Substitutions in a nanobody designed against SecB

The target is the preprotein translocase subunit SecB, and the binder is a 112-residue nanobody. Every structure and every statement about binding here comes from prediction, and none has been measured.

Target sequence: MNVIGFNFTKIEASRSQEFKPGFTITTDIEFTDVREHALDVLKDGQAMIVSFLYRINYKDKKKDIATVYFEGDITLSVSKEEAKDITKQWKKRKLPNSFKIPFFNLILKKCTPKALIIEEDIGIPNHLPLPKIGPGQAPQEDEE

Starting design: EVQLVESGGGLVQAGGSLRLSCVASGIPLNPYANAWYRQPPGNERDWVATIYPNGTEYADSVKGRFTVSRDNAKNTLYLQMNSLEPEDTATYYCWDKLLKIWGQGTLVTVSS

Structure prediction before any mutation:
């Protein structure tokens, strides 16, 4: 199995005008579709597309007060045997276990930096900690 | 390999305390949401508590008695259970929301 493409198909973000502290943050990844790639037929393989969503929700109790939301497609080159297994498991809304970690890592790699930029743009707290320098973190100068 | 491993279960008298641990390997717990669930004998799995990067939530039945926390350096989720009651008897599971994976569970039995 080779990943041969990654494309965002939707990028959305919103915040409430009354954004206040006291919220929770969740990050979710879901696979939403699996299909054969109609445009490319490899000699000894199959091109496939796996669609996903990536969502960061900022909630105050049961109300969404901010969201960062992406949809995208992962394009694969797989063997015809792998393609049958992927298709069979997707009928049950599953993916092969060997694909989950590589796909999650790819999605996190592509989505996390974009989400951080958007969070800064719309003025919401980052969903993960960034490096912060404080009195106990800054080393004394080594000039002594 | 990615996995969650619970420990700290056992037999305890009503009114007692236990601390459960869940060690994660292959995935960092922070900054994602993690939860404790429990499955009483012969019943469905019930939500107990969730920890977020910036907060916690508790089921009404355990508020004030249970505290969820995590140690990012040890990649470990904890559940401190105080004032245990017989109805707290269950197999306790940790849950990672990002990957949607469960631990194997640890049994807690609270005797009268």

Residues are numbered sequentially along each chain, not by an antibody scheme. The starting nanobody lies along a target strand running from Thr24 to Glu30. In CDR2, Tyr52 rests on target Thr24 and Thr26, while Asn54 touches Ile25 and hydrogen-bonds to the backbone of Phe23. In CDR1, Tyr32 meets target Thr27, and Pro31 meets Leu128 in a neighboring loop.

In CDR3, Lys97 lies against target Thr26 and forms a salt bridge with Asp28, and Lys100 hydrogen-bonds to the backbone of Ile29. Between them, Leu98 and Leu99 cover a largely hydrophobic patch made of target Thr27, Ile29 and the helical residues Ile101 and Phe104. Framework Val2 also touches Ile101. Each mutant is made from, and compared with, the best design so far, called the template.

Lys97→Arg exchanges the CDR3 residue that touches target Thr26 and pairs with Asp28. When it is introduced, the predicted complex is tighter. The pose shifts, and arginine keeps both interactions. Its flat guanidinium group can offer a carboxylate two hydrogen bonds at once, which may make it a better partner for Asp28. This mutant becomes the template.

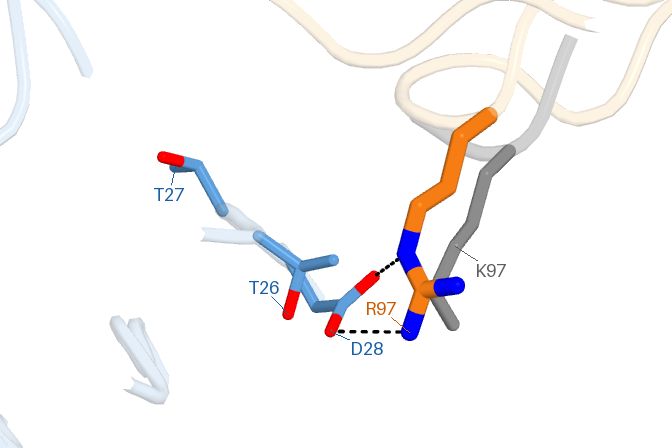
Lys97→Arg beside target Thr26, Thr27 and Asp28, with the old side chain in gray, the new one in orange and the target's residues in blue. The close-ups each come from a single predicted structure, whose polar contacts are dashed; the description keeps to bonds found in a majority of the models.

Asn54→Tyr replaces the CDR2 residue that touches target Phe23 and Ile25 and hydrogen-bonds to the Phe23 backbone. The mutant is predicted to have about the same affinity. In a shifted pose, the tyrosine keeps Ile25, reaches Leu128 and Pro129, and hydrogen-bonds to the Leu128 backbone instead. Binder Tyr32 also picks up Leu128. One anchor seems to have been traded for another of similar worth, and the template keeps Asn54.

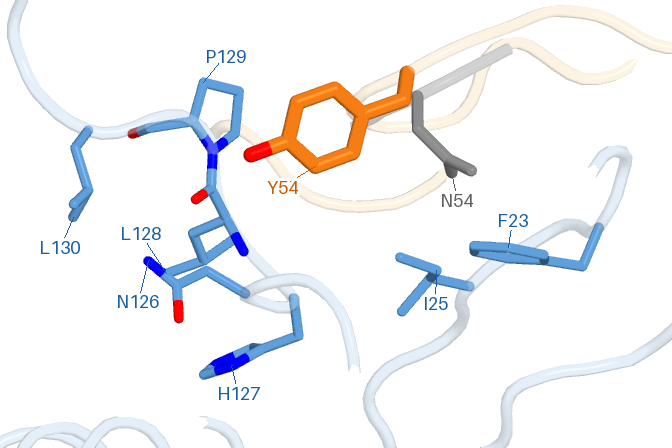
Asn54→Tyr with target Phe23, Ile25 and the stretch from Asn126 to Leu130.

Lys100→Pro alters a CDR3 residue that only grazes target Ile29 in the current template. After this substitution, the binder is expected to hold on far more loosely. No reliable pose emerges, so there are no new contacts to read. Proline restricts the backbone and has no amide hydrogen to donate, and either could upset a loop lying against a target strand. Lys100 stays.

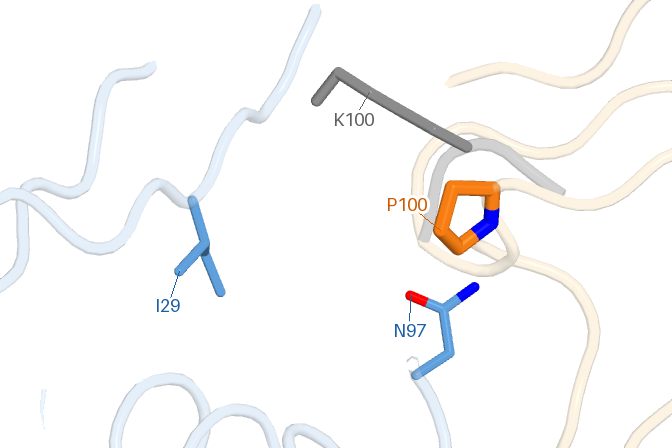
Lys100→Pro laid onto the template's pose, with target Ile29 and Asn97.

The binder is next changed by Tyr52→Val, at the CDR2 ring that lies across target Thr24 and Thr26. What follows in the model is impaired binding. Valine still touches Thr24 but loses Thr26. Alternate side chains on a strand point the same way, and a broad ring can probably span this pair where a short branched group cannot. The tyrosine is retained.

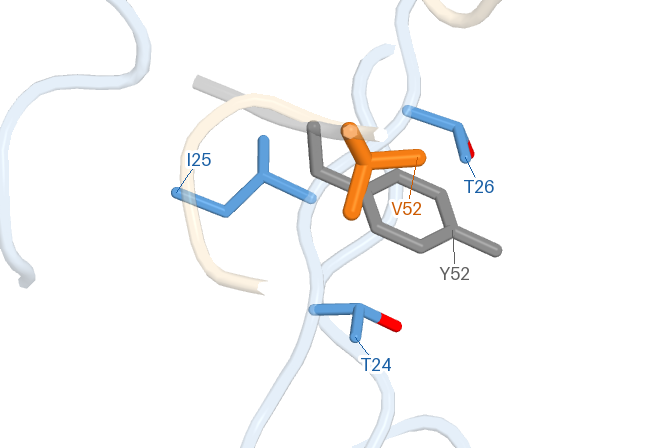
Tyr52→Val beside target Thr24, Ile25 and Thr26.

Pro31→Trp concerns the CDR1 residue resting on target Leu128. Here predicted binding is essentially unaffected. The pose moves, tryptophan takes over the Leu128 contact, and binder Tyr32 touches that leucine too. The much larger side chain finds no further partner, which suggests an open edge of the interface with room to spare. The template is unchanged.

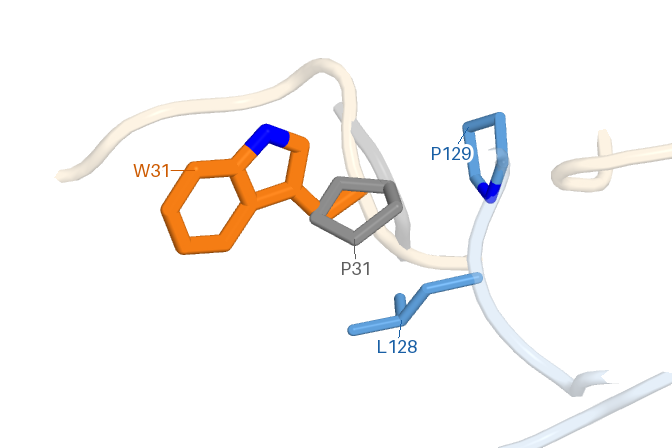
Pro31→Trp next to target Leu128 and Pro129.

Tyr52→Ile returns to the ring covering target Thr24 and Thr26. With isoleucine there, the modelled complex is far weaker, and the binder cannot be placed with confidence. Like valine, isoleucine is branched near the backbone and lacks a flat face, so both results point to a need for tyrosine's shape and reach. Nothing in the contacts explains why isoleucine fares worse than valine. Tyr52 remains.

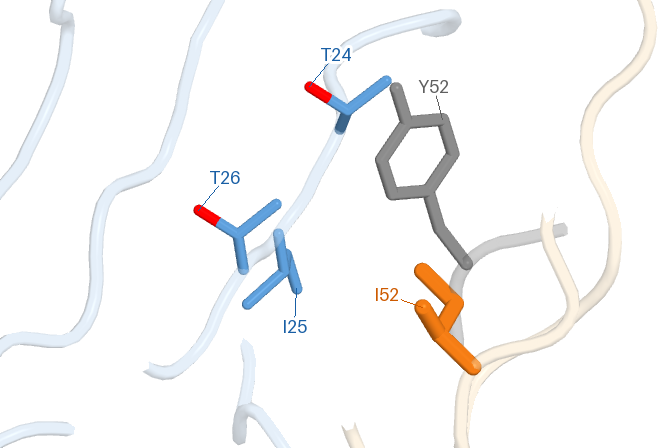
Tyr52→Ile with target Thr24, Ile25 and Thr26.

Leu98→Met changes the CDR3 residue seated against target Ile29 and Phe104. This mutant is computed to have lower affinity. The pose shifts, and methionine touches Thr27, Ile29 and Leu108 but leaves Phe104, while binder Tyr32 gains Leu128. The added contacts do not make up the difference, perhaps because compact leucine fits between strand and helix better than a long, flexible chain. Leu98 is kept.

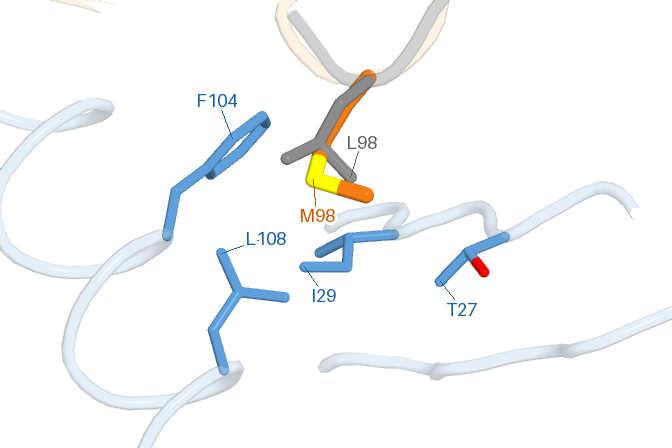
Leu98→Met among target Thr27, Ile29, Phe104 and Leu108.

Pro31→Val puts a small branched residue in place of the proline that meets target Leu128. Afterwards, the binder is predicted to hold on about as tightly as the template does. Valine keeps the contact, the pose shifts, and binder Tyr32 again reaches Leu128. Since proline, valine and tryptophan perform alike, a modest nonpolar touch seems to be all this position supplies. The template keeps its proline.

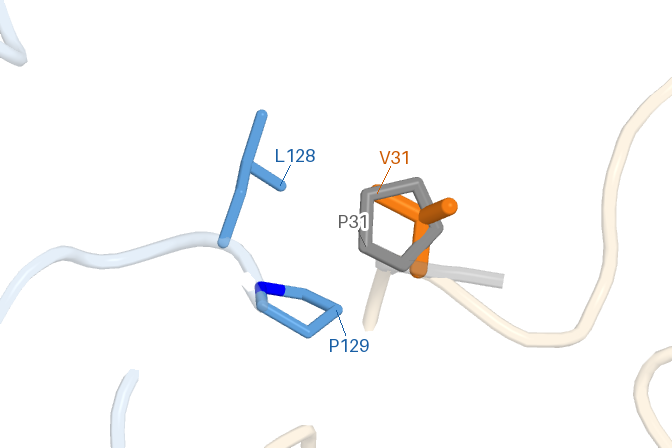
Pro31→Val next to target Leu128 and Pro129.

Gly55→Glu adds a side chain at a CDR2 position with no consistent target contact. The computed result is enhanced binding. The glutamate lies against target Gly22, in the loop leading into the strand. No salt bridge appears, so the benefit may come from that small extra surface or from a less flexible CDR2, and cannot be assigned to the charge. Glu55 joins Arg97 in the template.

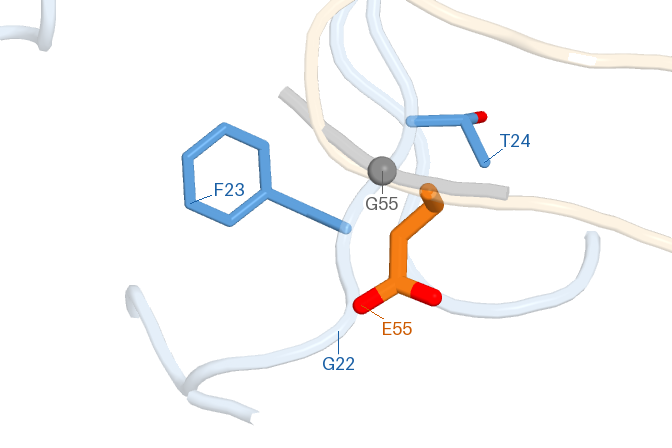
Gly55→Glu near target Gly22, Phe23 and Thr24.

Pro53→Phe replaces the CDR2 residue that sits on target Ile25. Predicted binding suffers badly, and the mutant has no dependable pose. Proline probably both shapes the CDR2 turn and fits a confined spot beside Ile25. Phenylalanine would remove that backbone constraint while adding considerable bulk. The substitution is dropped.

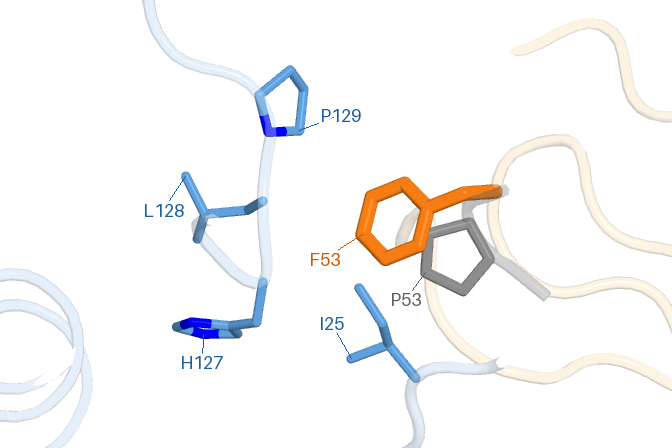
Pro53→Phe laid onto the template's pose, with target Ile25, His127, Leu128 and Pro129.

Asn30→Gly removes a CDR1 side chain that just brushes target Pro129. When it is introduced, the modelled complex is tighter. Glycine makes no lasting contact of its own, but binder Tyr32 now rests on Leu128. A freer backbone may let CDR1 settle against the target loop. The same Tyr32 contact has appeared in mutants that brought no gain, however, so it is at best a partial explanation. The template now carries Gly30, Glu55 and Arg97.

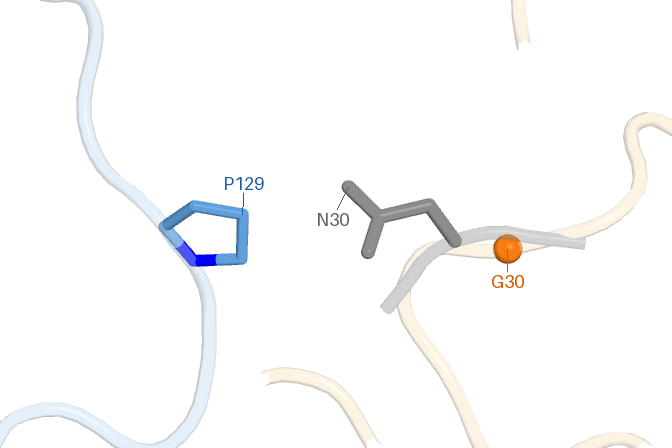
Asn30→Gly beside target Pro129.

Leu98→Tyr revisits the CDR3 leucine, which in this template touches target Thr27, Ile29 and Phe104. The mutant is predicted to have much lower affinity, and no trustworthy pose is found. Tyrosine is likely too large for the space and brings a hydroxyl into mostly nonpolar surroundings. Together with the methionine result, this suggests a site that selects for leucine's size and shape, and the leucine is retained.

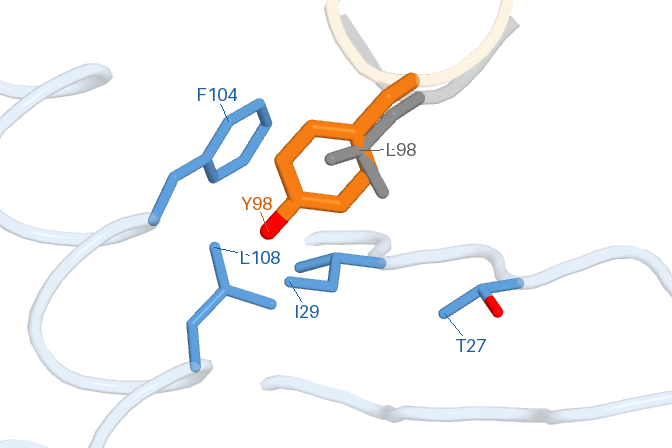
Leu98→Tyr among target Thr27, Ile29, Phe104 and Leu108.

Ile27→Leu swaps a CDR1 residue in marginal contact with target Ile101 for its isomer. After the substitution, the binder is expected to grip about as firmly as the template does. Leucine has no regular contact with the target, so the original touch probably contributes little. Ile27 stays in the template.

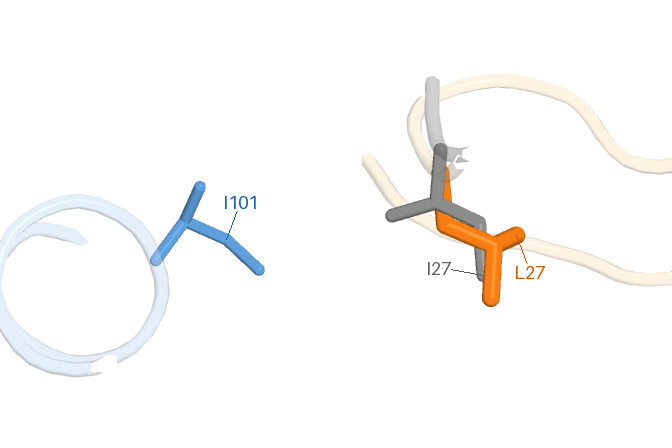
Ile27→Leu of the binder near target Ile101.

Pro53→Asp brings a charge to the CDR2 position resting on target Ile25. What follows is a severe impairment of computed binding. Aspartate leaves Ile25 for Pro129. Binder Tyr52 gives up target Thr24 to touch Ile25 and hydrogen-bond to Thr27, and binder Tyr32 gains Leu108, while Val2 loses target Ile101 and Pro31 loses target Pro129. Since a small charged residue and a large aromatic one both do poorly, proline's hold on the turn is probably what matters. Pro53 is kept.

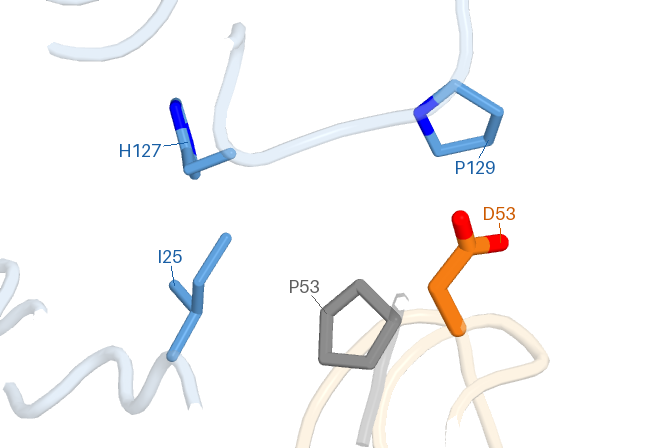
Pro53→Asp with target Ile25, His127 and Pro129.

Glu57→Asn shortens and neutralizes a CDR2 residue lying against target Thr24. On this change, predicted binding is about the same. Asparagine only skims Thr24, so neither the fuller contact nor the negative charge appears to count for much. The template keeps Glu57.

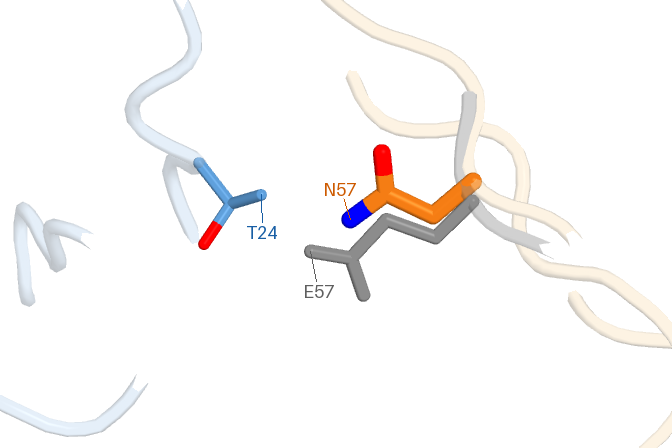
Glu57→Asn beside target Thr24.

Leu99→Pro changes the CDR3 residue covering target Ile101 and Phe104. With it in place, the modelled complex is far weaker. Proline still touches both partners, but neighboring Leu98 loses Phe104 and meets target Asp28. Binder Ile27 gains target Ile101, and Tyr32 gains Leu108, without making up the loss. The rigid ring probably bends CDR3 enough to unseat Leu98, besides offering less hydrophobic surface itself. Leu99 remains.

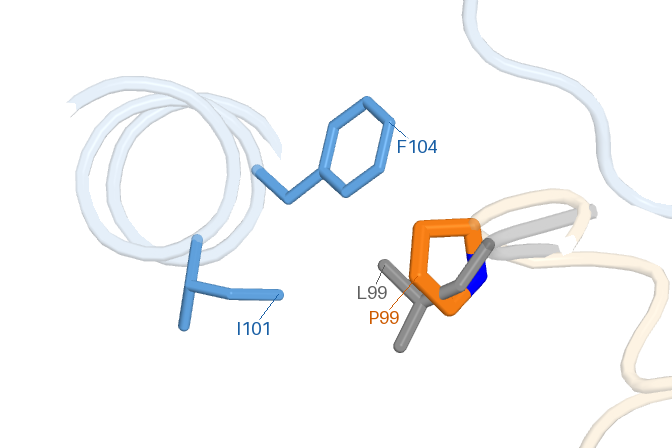
Leu99→Pro against target Ile101 and Phe104.

Tyr32→Val replaces the CDR1 ring that touches target Thr27 and Leu128. This mutant is computed to have much lower affinity. Valine makes no consistent contact with the target, and in addition binder Pro31 loses target Pro129 and Leu98 loses Thr27. The tyrosine seems to bridge the strand and the adjacent loop while supporting its neighbors, which valine is too short to do. Tyr32 is retained.

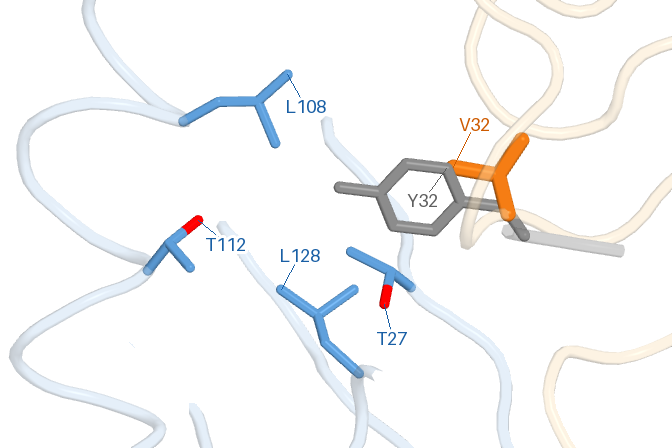
Tyr32→Val with target Thr27, Leu108, Thr112 and Leu128.

The best design overall carries Asn30→Gly/Gly55→Glu/Lys97→Arg. It is predicted to bind far better than the starting nanobody, and its interface is modelled with confidence.

Final design: EVQLVESGGGLVQAGGSLRLSCVASGIPLGPYANAWYRQPPGNERDWVATIYPNETEYADSVKGRFTVSRDNAKNTLYLQMNSLEPEDTATYYCWDRLLKIWGQGTLVTVSS

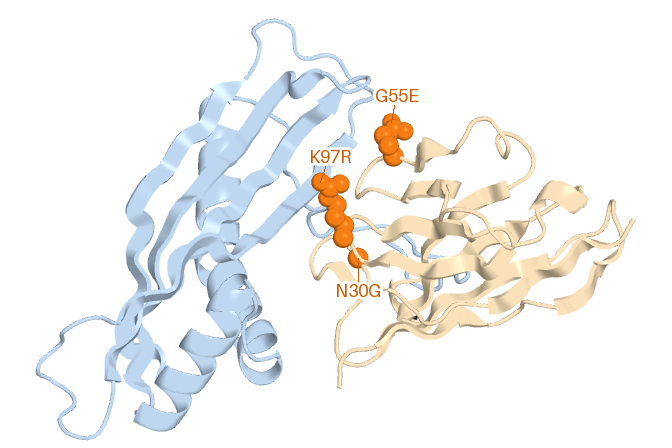
The whole final complex, with the target in pale blue, the binder in pale orange and the side chains that differ from the start as orange spheres.

The predictions favor a binder that follows the target strand from Thr24 to Ile29 and covers the hydrophobic residues beside it. They prefer tyrosine at binder position 52, across target Thr24 and Thr26, and at position 32, between Thr27 and Leu128. Proline suits position 53, against Ile25. In CDR3, they favor arginine over lysine at 97 opposite target Asp28, and leucines at 98 and 99 over Ile29, Ile101 and Phe104.

At the margins, glycine at binder position 30 and glutamate at 55 improve predicted binding, for less certain reasons, while positions 27, 31, 54 and 57 tolerate the substitutions tried. The changes to avoid, by these models, are small branched residues in place of either tyrosine, replacement of Pro53, a longer or bulkier side chain at 98, and proline at 99 or 100.